The starting design was an antibody Fv modelled against a DUF1413 domain-containing protein from Thioclava, with its heavy and light chains meeting over a largely helical patch.

Target sequence: MTLTDTLHHFTNRLTGHPQGPFHLHDIYGPQWAAFSVEDKLRLGRDFLIHVRQGAIPQVHDSGQSDLQGRVFVKG

Starting design: VH: EVQLQQSGTVLARPGTSVKMSCKASGYSFTNSFIHWVKQRPGQGLEWIGSIYPGNGGTNYKQKFKGKAKLTAVTSASTAYMEVNSLTNEDSAVYYCTRQSFLNPSEYWGQGTLVTVSA VL: DIQMTQTTSSLSASLGDRVTIGCRASQDIEIFLNWYQQKPDGAVRLLIYYANLLASGVPSRFSGSGSGTHFSLTISNLEQEDIGTYFCHQFYDVPYTFGSGTKLEIK

Predicted starting complex, target first:
Amino acid sequence: MTLTDTLHHFTNRLTGHPQGPFHLHDIYGPQWAAFSVEDKLRLGRDFLIHVRQGAIPQVHDSGQSDLQGRVFVKG
Amino acid sequence: EVQLQQSGTVLARPGTSVKMSCKASGYSFTNSFIHWVKQRPGQGLEWIGSIYPGNGGTNYKQKFKGKAKLTAVTSASTAYMEVNSLTNEDSAVYYCTRQSFLNPSEYWGQGTLVTVSA
Amino acid sequence: DIQMTQTTSSLSASLGDRVTIGCRASQDIEIFLNWYQQKPDGAVRLLIYYANLLASGVPSRFSGSGSGTHFSLTISNLEQEDIGTYFCHQFYDVPYTFGSGTKLEIK
Repeated sequence: MTLTDTLHHFTNRLTGHPQGPFHLHDIYGPQWAAFSVEDKLRLGRDFLIHVRQGAIPQVHDSGQSDLQGRVFVKG
Repeated sequence: EVQLQQSGTVLARPGTSVKMSCKASGYSFTNSFIHWVKQRPGQGLEWIGSIYPGNGGTNYKQKFKGKAKLTAVTSASTAYMEVNSLTNEDSAVYYCTRQSFLNPSEYWGQGTLVTVSA
Repeated sequence: DIQMTQTTSSLSASLGDRVTIGCRASQDIEIFLNWYQQKPDGAVRLLIYYANLLASGVPSRFSGSGSGTHFSLTISNLEQEDIGTYFCHQFYDVPYTFGSGTKLEIK
């Protein structure tokens, strides 16, 4: 899977995801492990910006990070 | 090829409104932000606001709330900005730009010159 | 509002030179900063995104660095086509803001 068109991948999987906090790898799925560190960082940065700008209105940025990365909140 | 084609030069009188367009081609219009940027003659760039055509969501710089209105017609792949109650301070070139997800390219329209004079 | 400061308003350099343009944010903006080039005819293009990533189609002689509050754009091996005005732009928080620009002239 390439990085192109990945926003639809996130939004499609978010529809069925439980309310509450999550990390990107939780909703991206098992293919996440195949990305390089650089690609994971790009995905995280762009997802965060799109959340903050309102492209994914069911998701909020918690403003917090932990060992698994930035924490987002569905709901 | 991605293109943003903006509408032509506007000569307007104070107190009127102008509605300018930004027609997009070469990408999925509903999956990218369109931002609008103002540049007065000899001045720098000033962000006005953005629209996400996929959901119609907008953000505005505070000074442009109520002054500028951003809309999009997805069937025409066209974003619009209307600026009301025109004054000389609104004389500027207005650019639209596309912000895509993860694509390291960003495209700017050619600009729309608005001149407000009595 | 986050202010972006480019203290150098104009810069004169020779072909082949290495130039560095600075940009300072009024608060920590992490890496959420882009660099743009505006040509004398008004055309604008993205050069650098997320502080240090090279945009598609941009020559590798352009590079960006910095995070937090201090950022720079470096142009190595300056060419005639590099004439224009360079703007930094933060997209950390609304309203998004630009630096005042640095005009690059070739001697």

Numbering runs sequentially along each chain; binder residues are marked heavy or light, and all others belong to the target. Heavy Phe101 and Leu102, in CDR-H3, lay between the helical stretches around Leu7 and Asp46. The light chain covered Arg45 and Ile49, both chains hydrogen-bonded to Gln53, and CDR-H2 reached the loop at Gly54 and Ala55. Every structure and change in binding described here was computed rather than measured.

The first step combined heavy Phe101Lys with light Tyr49Ser and Tyr96Asn, and the prediction was a setback. Heavy Phe101 had nestled among Thr6, Leu7, Phe10, Leu43, Asp46, Phe47 and His50, light Tyr96 had hydrogen-bonded to Gln53, and light Tyr49 had grazed Arg42. The variant could not be placed reliably. A charge in that mostly nonpolar pocket is a likely culprit, though the mutations were not separated.

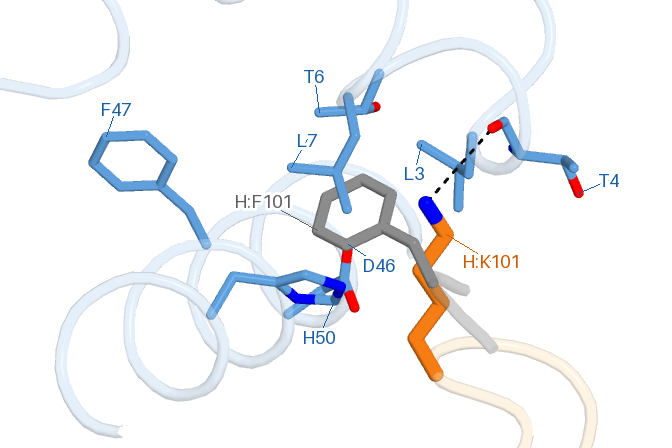
Heavy Phe101Lys near Leu7, Phe47 and His50, with the old side chain gray, the new one orange and target residues blue. These views use one predicted model apiece and draw its polar contacts as dashes; some don't hold up in repeat predictions, and the text doesn't count them.

Introduced on its own, light Tyr50Arg was a setback for predicted binding. The tyrosine had rested against Arg45 and hydrogen-bonded to Asp46. No dependable pose emerged with arginine, which could in principle pair with Asp46 but would also put a positive charge beside Arg45.

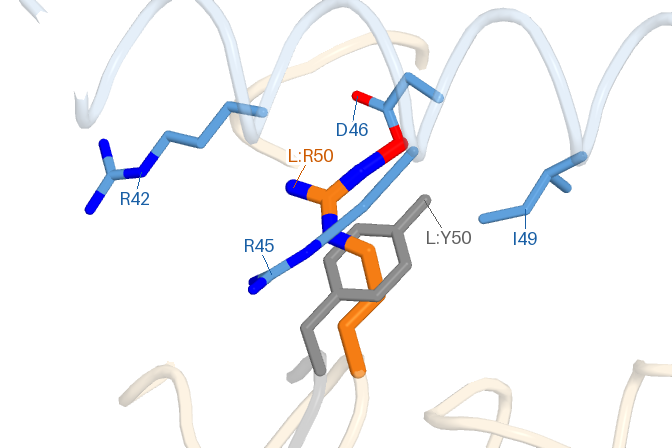
Light Tyr50Arg with Arg42, Arg45, Asp46 and Ile49.

According to the prediction, heavy Leu102Tyr with light Tyr50His made the binder far worse at holding the target. Heavy Leu102 had touched Leu3 and Leu43 while its backbone bonded to Arg42 and Asp46. The new arrangement was uncertain; tyrosine may have crowded this spot, or the shorter histidine may have missed Asp46.

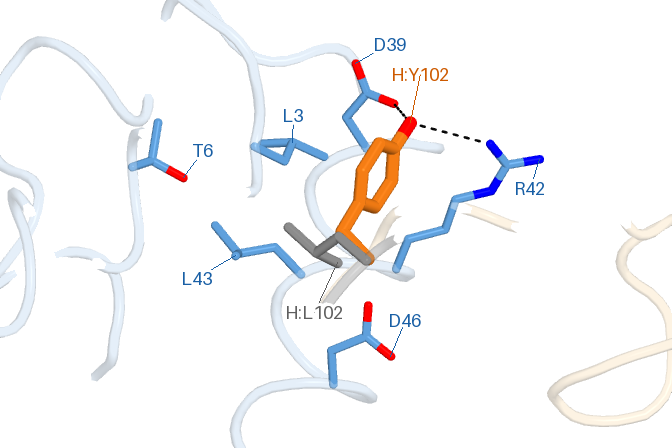
Heavy Leu102Tyr with Leu3, Arg42, Leu43 and Asp46.

The binder bearing heavy Phe33Tyr was predicted to engage the target much less tightly than the best design so far. The phenylalanine had lain against His50, Gln53 and Ala55, and adding just a hydroxyl left no convincing complex. This suggests a snug site with little room for the extra group.

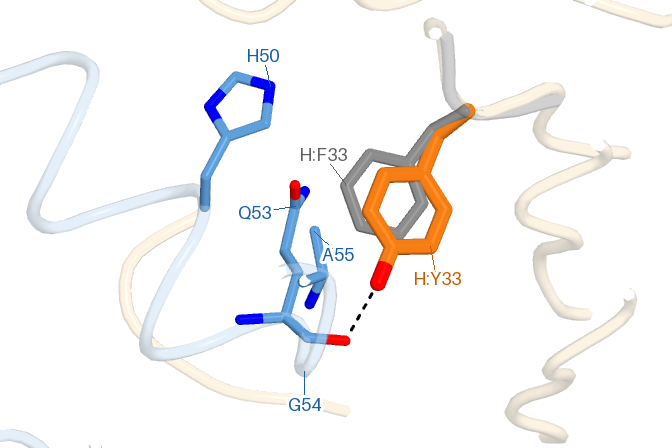
Heavy Phe33Tyr with His50, Gln53, Gly54 and Ala55.

Next came heavy Tyr52Val with light Tyr92Gln, whose computed binding was far weaker. Heavy Tyr52 had covered Ala55, and the backbone of light Tyr92 had bonded to Arg52. The variant's position was unresolved. Valine offers much less surface than a ring, whereas a backbone bond need not depend on the side chain, so the heavy mutation is the easier one to suspect.

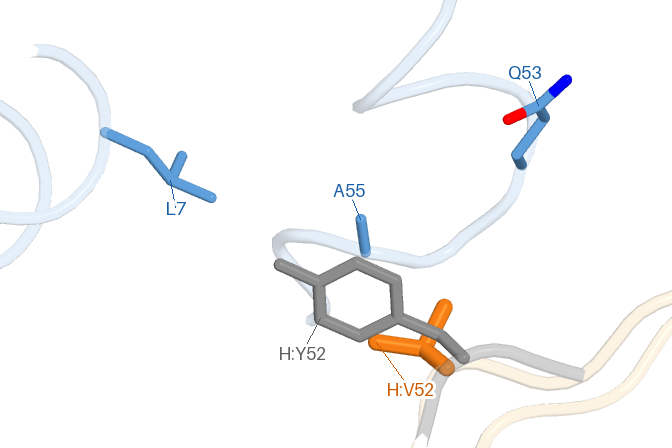
Heavy Tyr52Val with Leu7, Gln53 and Ala55.

For light Glu30Thr with light Tyr92Phe, the predicted result was a large setback. Light Glu30 had only brushed Arg70, and light Tyr92 had held Arg52 through its backbone. No reliable pose was found, and those contacts do not explain so large a loss.

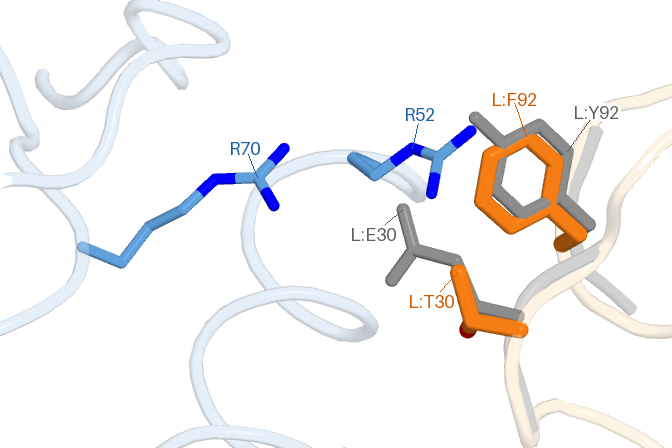
Light Tyr92Phe and Glu30Thr, overlaid on the earlier pose, with Arg52 and Arg70.

Introduced together, heavy Asn59Ser and light Asp93Phe greatly harmed predicted binding. Heavy Asn59 had bonded to the backbone of Gln53, and light Asp93 had sat at the fringe of Arg52. The model could not settle on a complex. Serine may have been too short, or losing a negative charge near the arginine may have mattered.

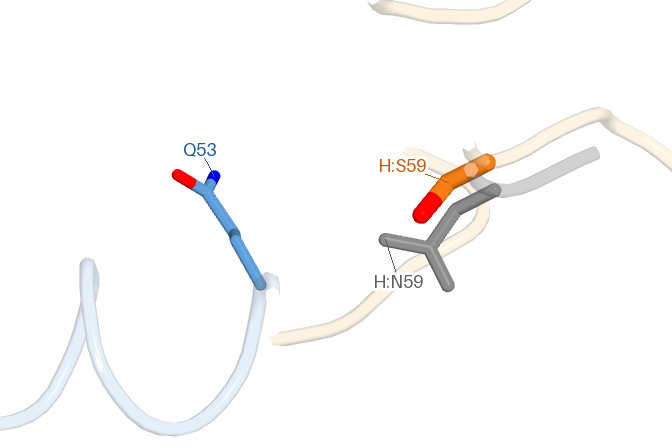
Heavy Asn59Ser with Gln53.

By the prediction, heavy Gly57Val with heavy Leu102Gly made the binder better at holding the target. Heavy Val57 lay against Gly54, where glycine had made no lasting contact. Heavy Gly102 gave up the leucine's packing and the bond to Arg42 but kept the backbone bond to Asp46, suggesting that the side chain was dispensable. Either mutation could have supplied the gain, and both were carried forward.

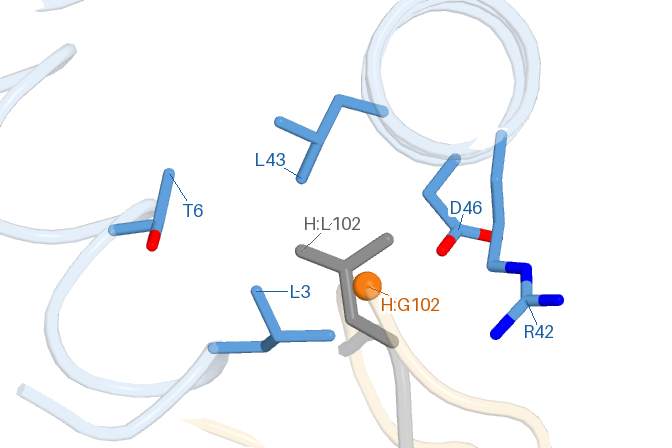
Heavy Leu102Gly with Leu3, Arg42, Leu43 and Asp46.

The binder bearing light Leu53Asp was expected to hold about as tightly as the best design so far. The leucine had skimmed Arg42 and Arg45, and aspartate merely skimmed Arg45, forming no salt bridge. Elsewhere, heavy Phe101 traded Thr6 and Leu7 for Leu3 and Arg42, and heavy Asn55 lost its bond to Gly54. The mutation was not kept.

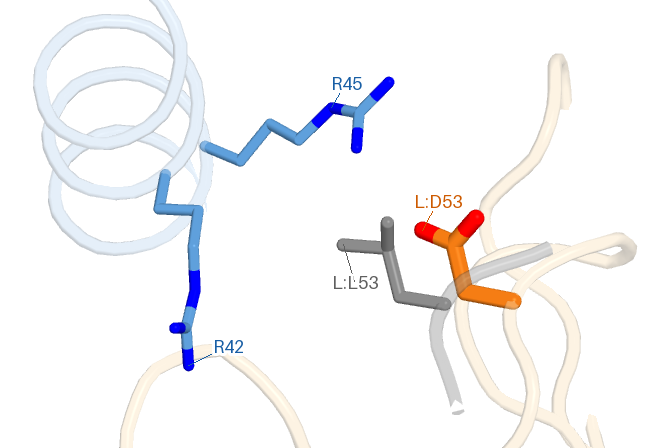
Light Leu53Asp with Arg42 and Arg45.

With light Tyr49Gln, computed binding was weaker. In the best design so far, this framework tyrosine both leaned on Arg42 and hydrogen-bonded to it. Glutamine made no stable contact, and although light Leu53 now met Arg42, that apparently did not compensate.

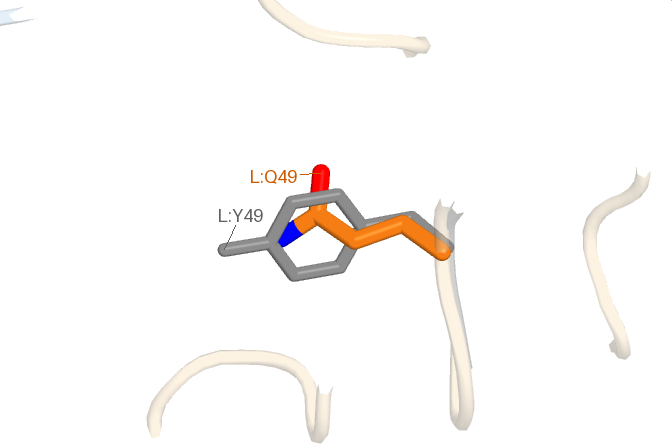
Light Tyr49Gln, with the old binder overlaid on the new pose and no target residue near enough to draw.

The prediction for heavy Tyr52Pro was a severe setback. The ring that had covered Ala55 was gone, and no trustworthy pose remained. Proline can also distort a loop, but this result and the earlier valine variant both fit a need for a broad side chain here.

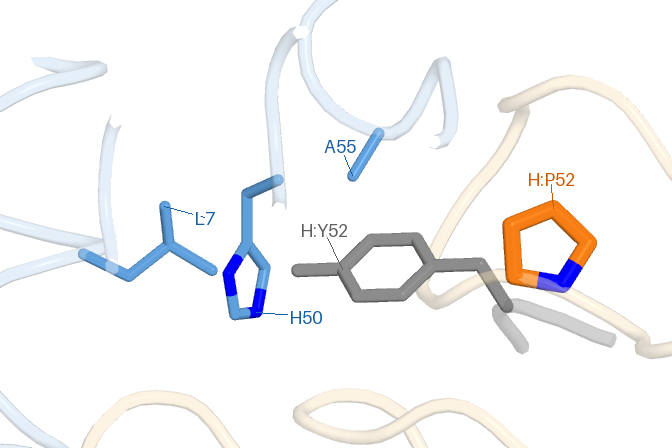
Heavy Tyr52Pro with Leu7, His50 and Ala55.

Introduced alone, light Ile31Val improved predicted binding and was kept. Both side chains rested on Arg45, so the contacts do not account for the gain. Valine retains isoleucine's branched, nonpolar shape with one carbon fewer and may simply have fitted more easily.

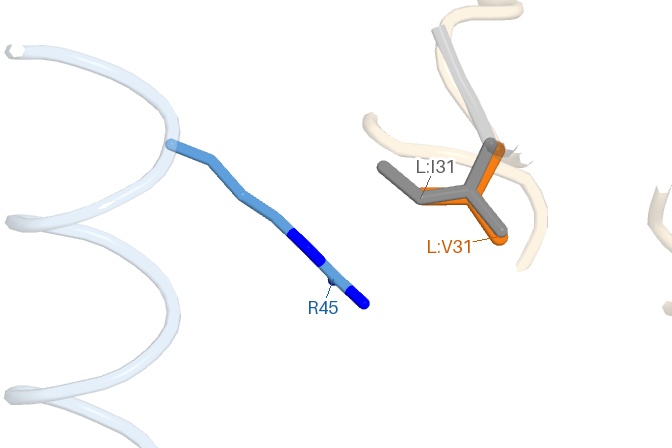
Light Ile31Val with Arg45.

According to the model, light Leu53Val made the binder worse at holding the target. Leucine had lightly touched Glu38 and Arg45, while valine had no persistent partner. Light Tyr92 regained its backbone bond to Arg52, yet the design still lost ground. Such marginal contacts offer little explanation.

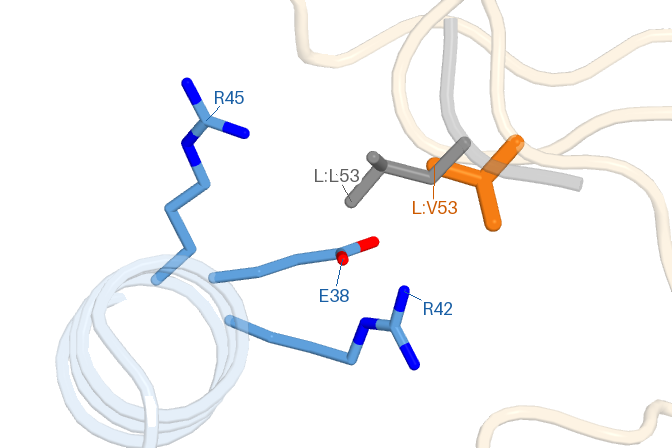
Light Leu53Val with Glu38, Arg42 and Arg45.

The binder bearing heavy Gln99Phe with light Val31Gly and Tyr50Val was predicted to engage far less tightly. Heavy Phe99 could not replace the hydrogen bond to Gln53, light Gly31 scarcely reached Arg45, and light Val50 still touched Arg45 but lost the tyrosine's hydrogen bonds, including those to Asp46. The binder shifted, taking heavy Phe101 away from Thr6, Leu7 and Phe10. New contacts, among them a salt bridge from light Glu30 to Arg70, evidently could not offset this.

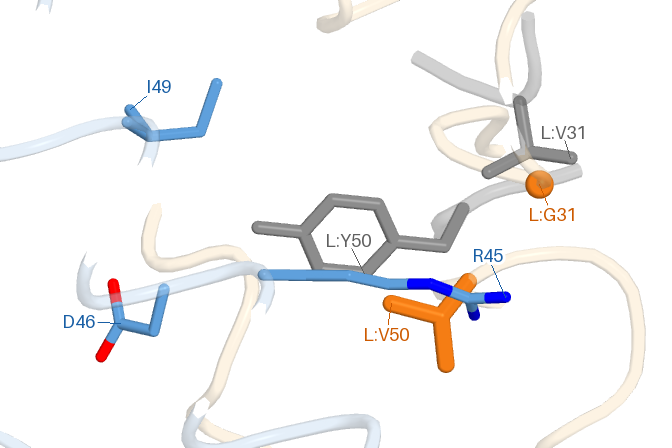
Light Tyr50Val and Val31Gly with Arg45, Asp46 and Ile49.

The variant carrying heavy Val57Thr, Phe101Lys and Pro104Trp also had far weaker computed binding. Heavy Thr57 added a hydrogen bond to the Gly54 backbone, but heavy Lys101 made none of the phenylalanine's pocket contacts, and heavy Trp104 lost the proline's faint touch on Arg42. Backbone bonds from heavy Gly102 to Arg42 and Asp46 disappeared, as did the bond from heavy Asn55 to Gly54. The emptied pocket is the likeliest cause, though again it was not isolated.

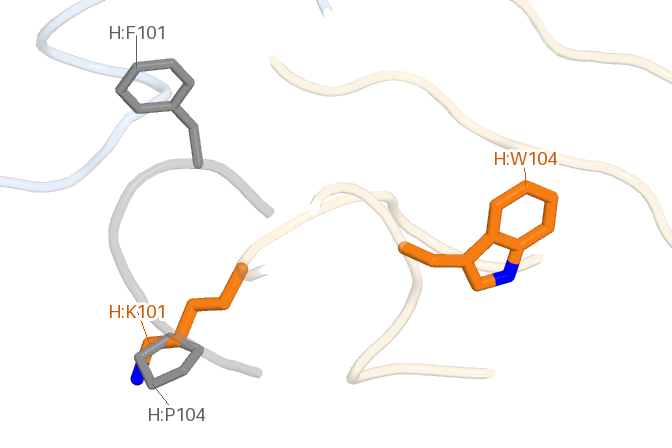
Heavy Phe101Lys and Pro104Trp, with the old binder overlaid on the new pose and no target residue near enough to draw.

For heavy Asn55Asp with heavy Gly102Gln, the forecast was a large setback. Heavy Asn55 had bonded to the Gly54 backbone, and heavy Gly102 to Arg42 and Asp46. The variant had no well-defined placement. Aspartate lacks asparagine's hydrogen-bond donor, and glutamine may have brought an unsuitable polar group against the helix.

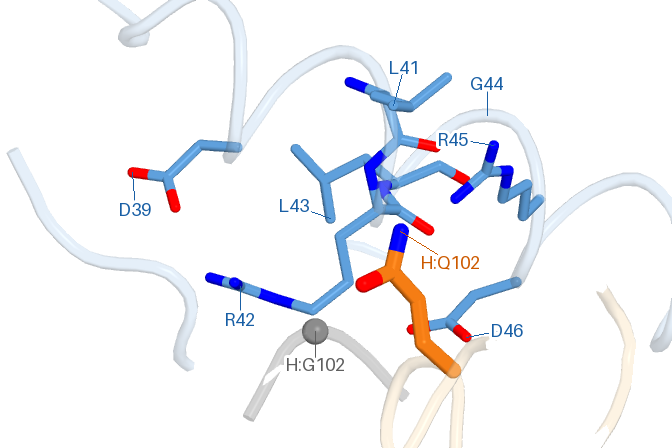
Heavy Gly102Gln, overlaid on the earlier pose, with Arg42, Leu43, Arg45 and Asp46.

Introduced together, light Tyr49Glu, Tyr92Asn and Val94Ile improved predicted binding, and all were kept. Light Glu49 replaced the tyrosine's packing and hydrogen bond with a salt bridge to Arg42, something the neutral glutamine could not offer. Light Asn92 bonded to Arg52 through both backbone and side chain, where tyrosine had by then only grazed it. Light Ile94, like valine, made no regular contact. The new polar interactions plausibly explain the gain, but their shares are unknown.

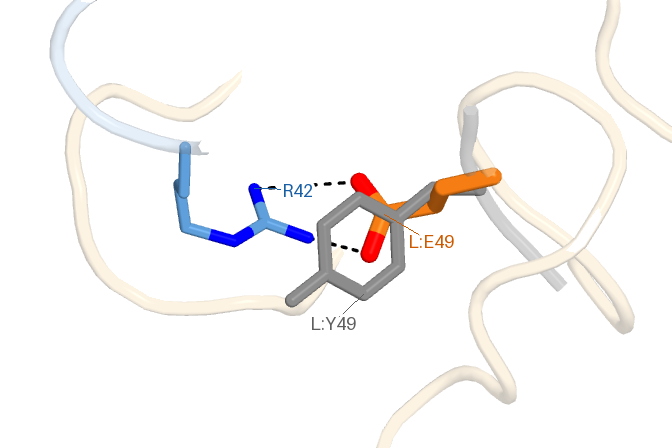
Light Tyr49Glu with Arg42.

According to the prediction, heavy Phe33Trp with heavy Val57Trp made the binder much worse at holding the target. The original residues had fitted against His50, Gln53, Gly54 and Ala55, and no credible pose survived their enlargement. Crowding would agree with the earlier result for heavy Phe33Tyr, though either tryptophan could be responsible.

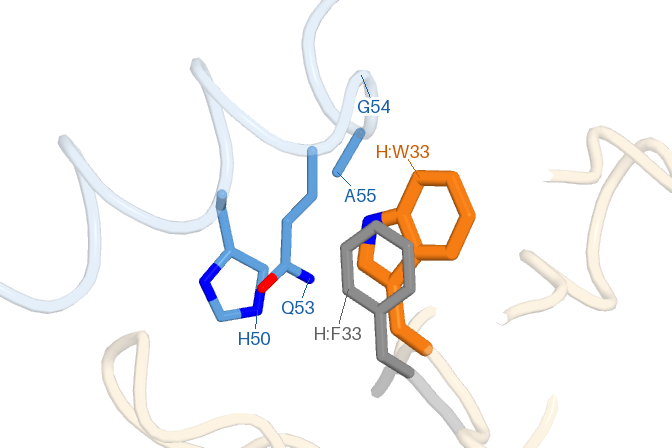
Heavy Phe33Trp, overlaid on the earlier pose, with His50, Gln53, Gly54 and Ala55.

The best design overall carried heavy Gly57Val and Leu102Gly with light Ile31Val, Tyr49Glu, Tyr92Asn and Val94Ile. Its interface was modelled with confidence, and its predicted binding was far better than the starting design's.

Final design: VH: EVQLQQSGTVLARPGTSVKMSCKASGYSFTNSFIHWVKQRPGQGLEWIGSIYPGNGVTNYKQKFKGKAKLTAVTSASTAYMEVNSLTNEDSAVYYCTRQSFGNPSEYWGQGTLVTVSA VL: DIQMTQTTSSLSASLGDRVTIGCRASQDIEVFLNWYQQKPDGAVRLLIEYANLLASGVPSRFSGSGSGTHFSLTISNLEQEDIGTYFCHQFNDIPYTFGSGTKLEIK

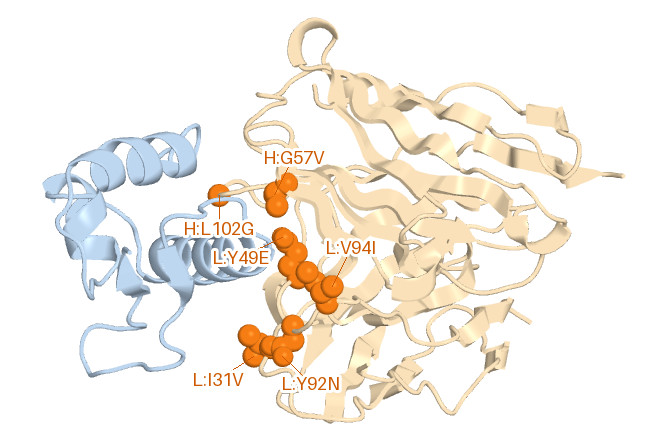
The final complex, with the target pale blue, the binder pale orange and the changed side chains as orange spheres.

The predictions favor an aromatic core: heavy Phe101 in the pocket around Leu7, Phe10 and Phe47, heavy Phe33 against His50 and Ala55, heavy Tyr52 over Ala55, and light Tyr50 between Arg45 and Asp46. Light Phe32 and Phe91 covered Ile49, although neither was varied. Around this core, they favor keeping hydrogen-bonding partners for Gln53 and Gly54 at heavy 55, 59 and 99 and light 96. The best combinations also had an acid at light 49 for Arg42, asparagine at light 92 for Arg52, valines at heavy 57 and light 31, and glycine at heavy 102 with its backbone bonded to Asp46. The changes to avoid, on these predictions, are enlarging heavy 33, removing the ring at heavy 52 or light 50, and putting a positive charge in the pocket at heavy 101.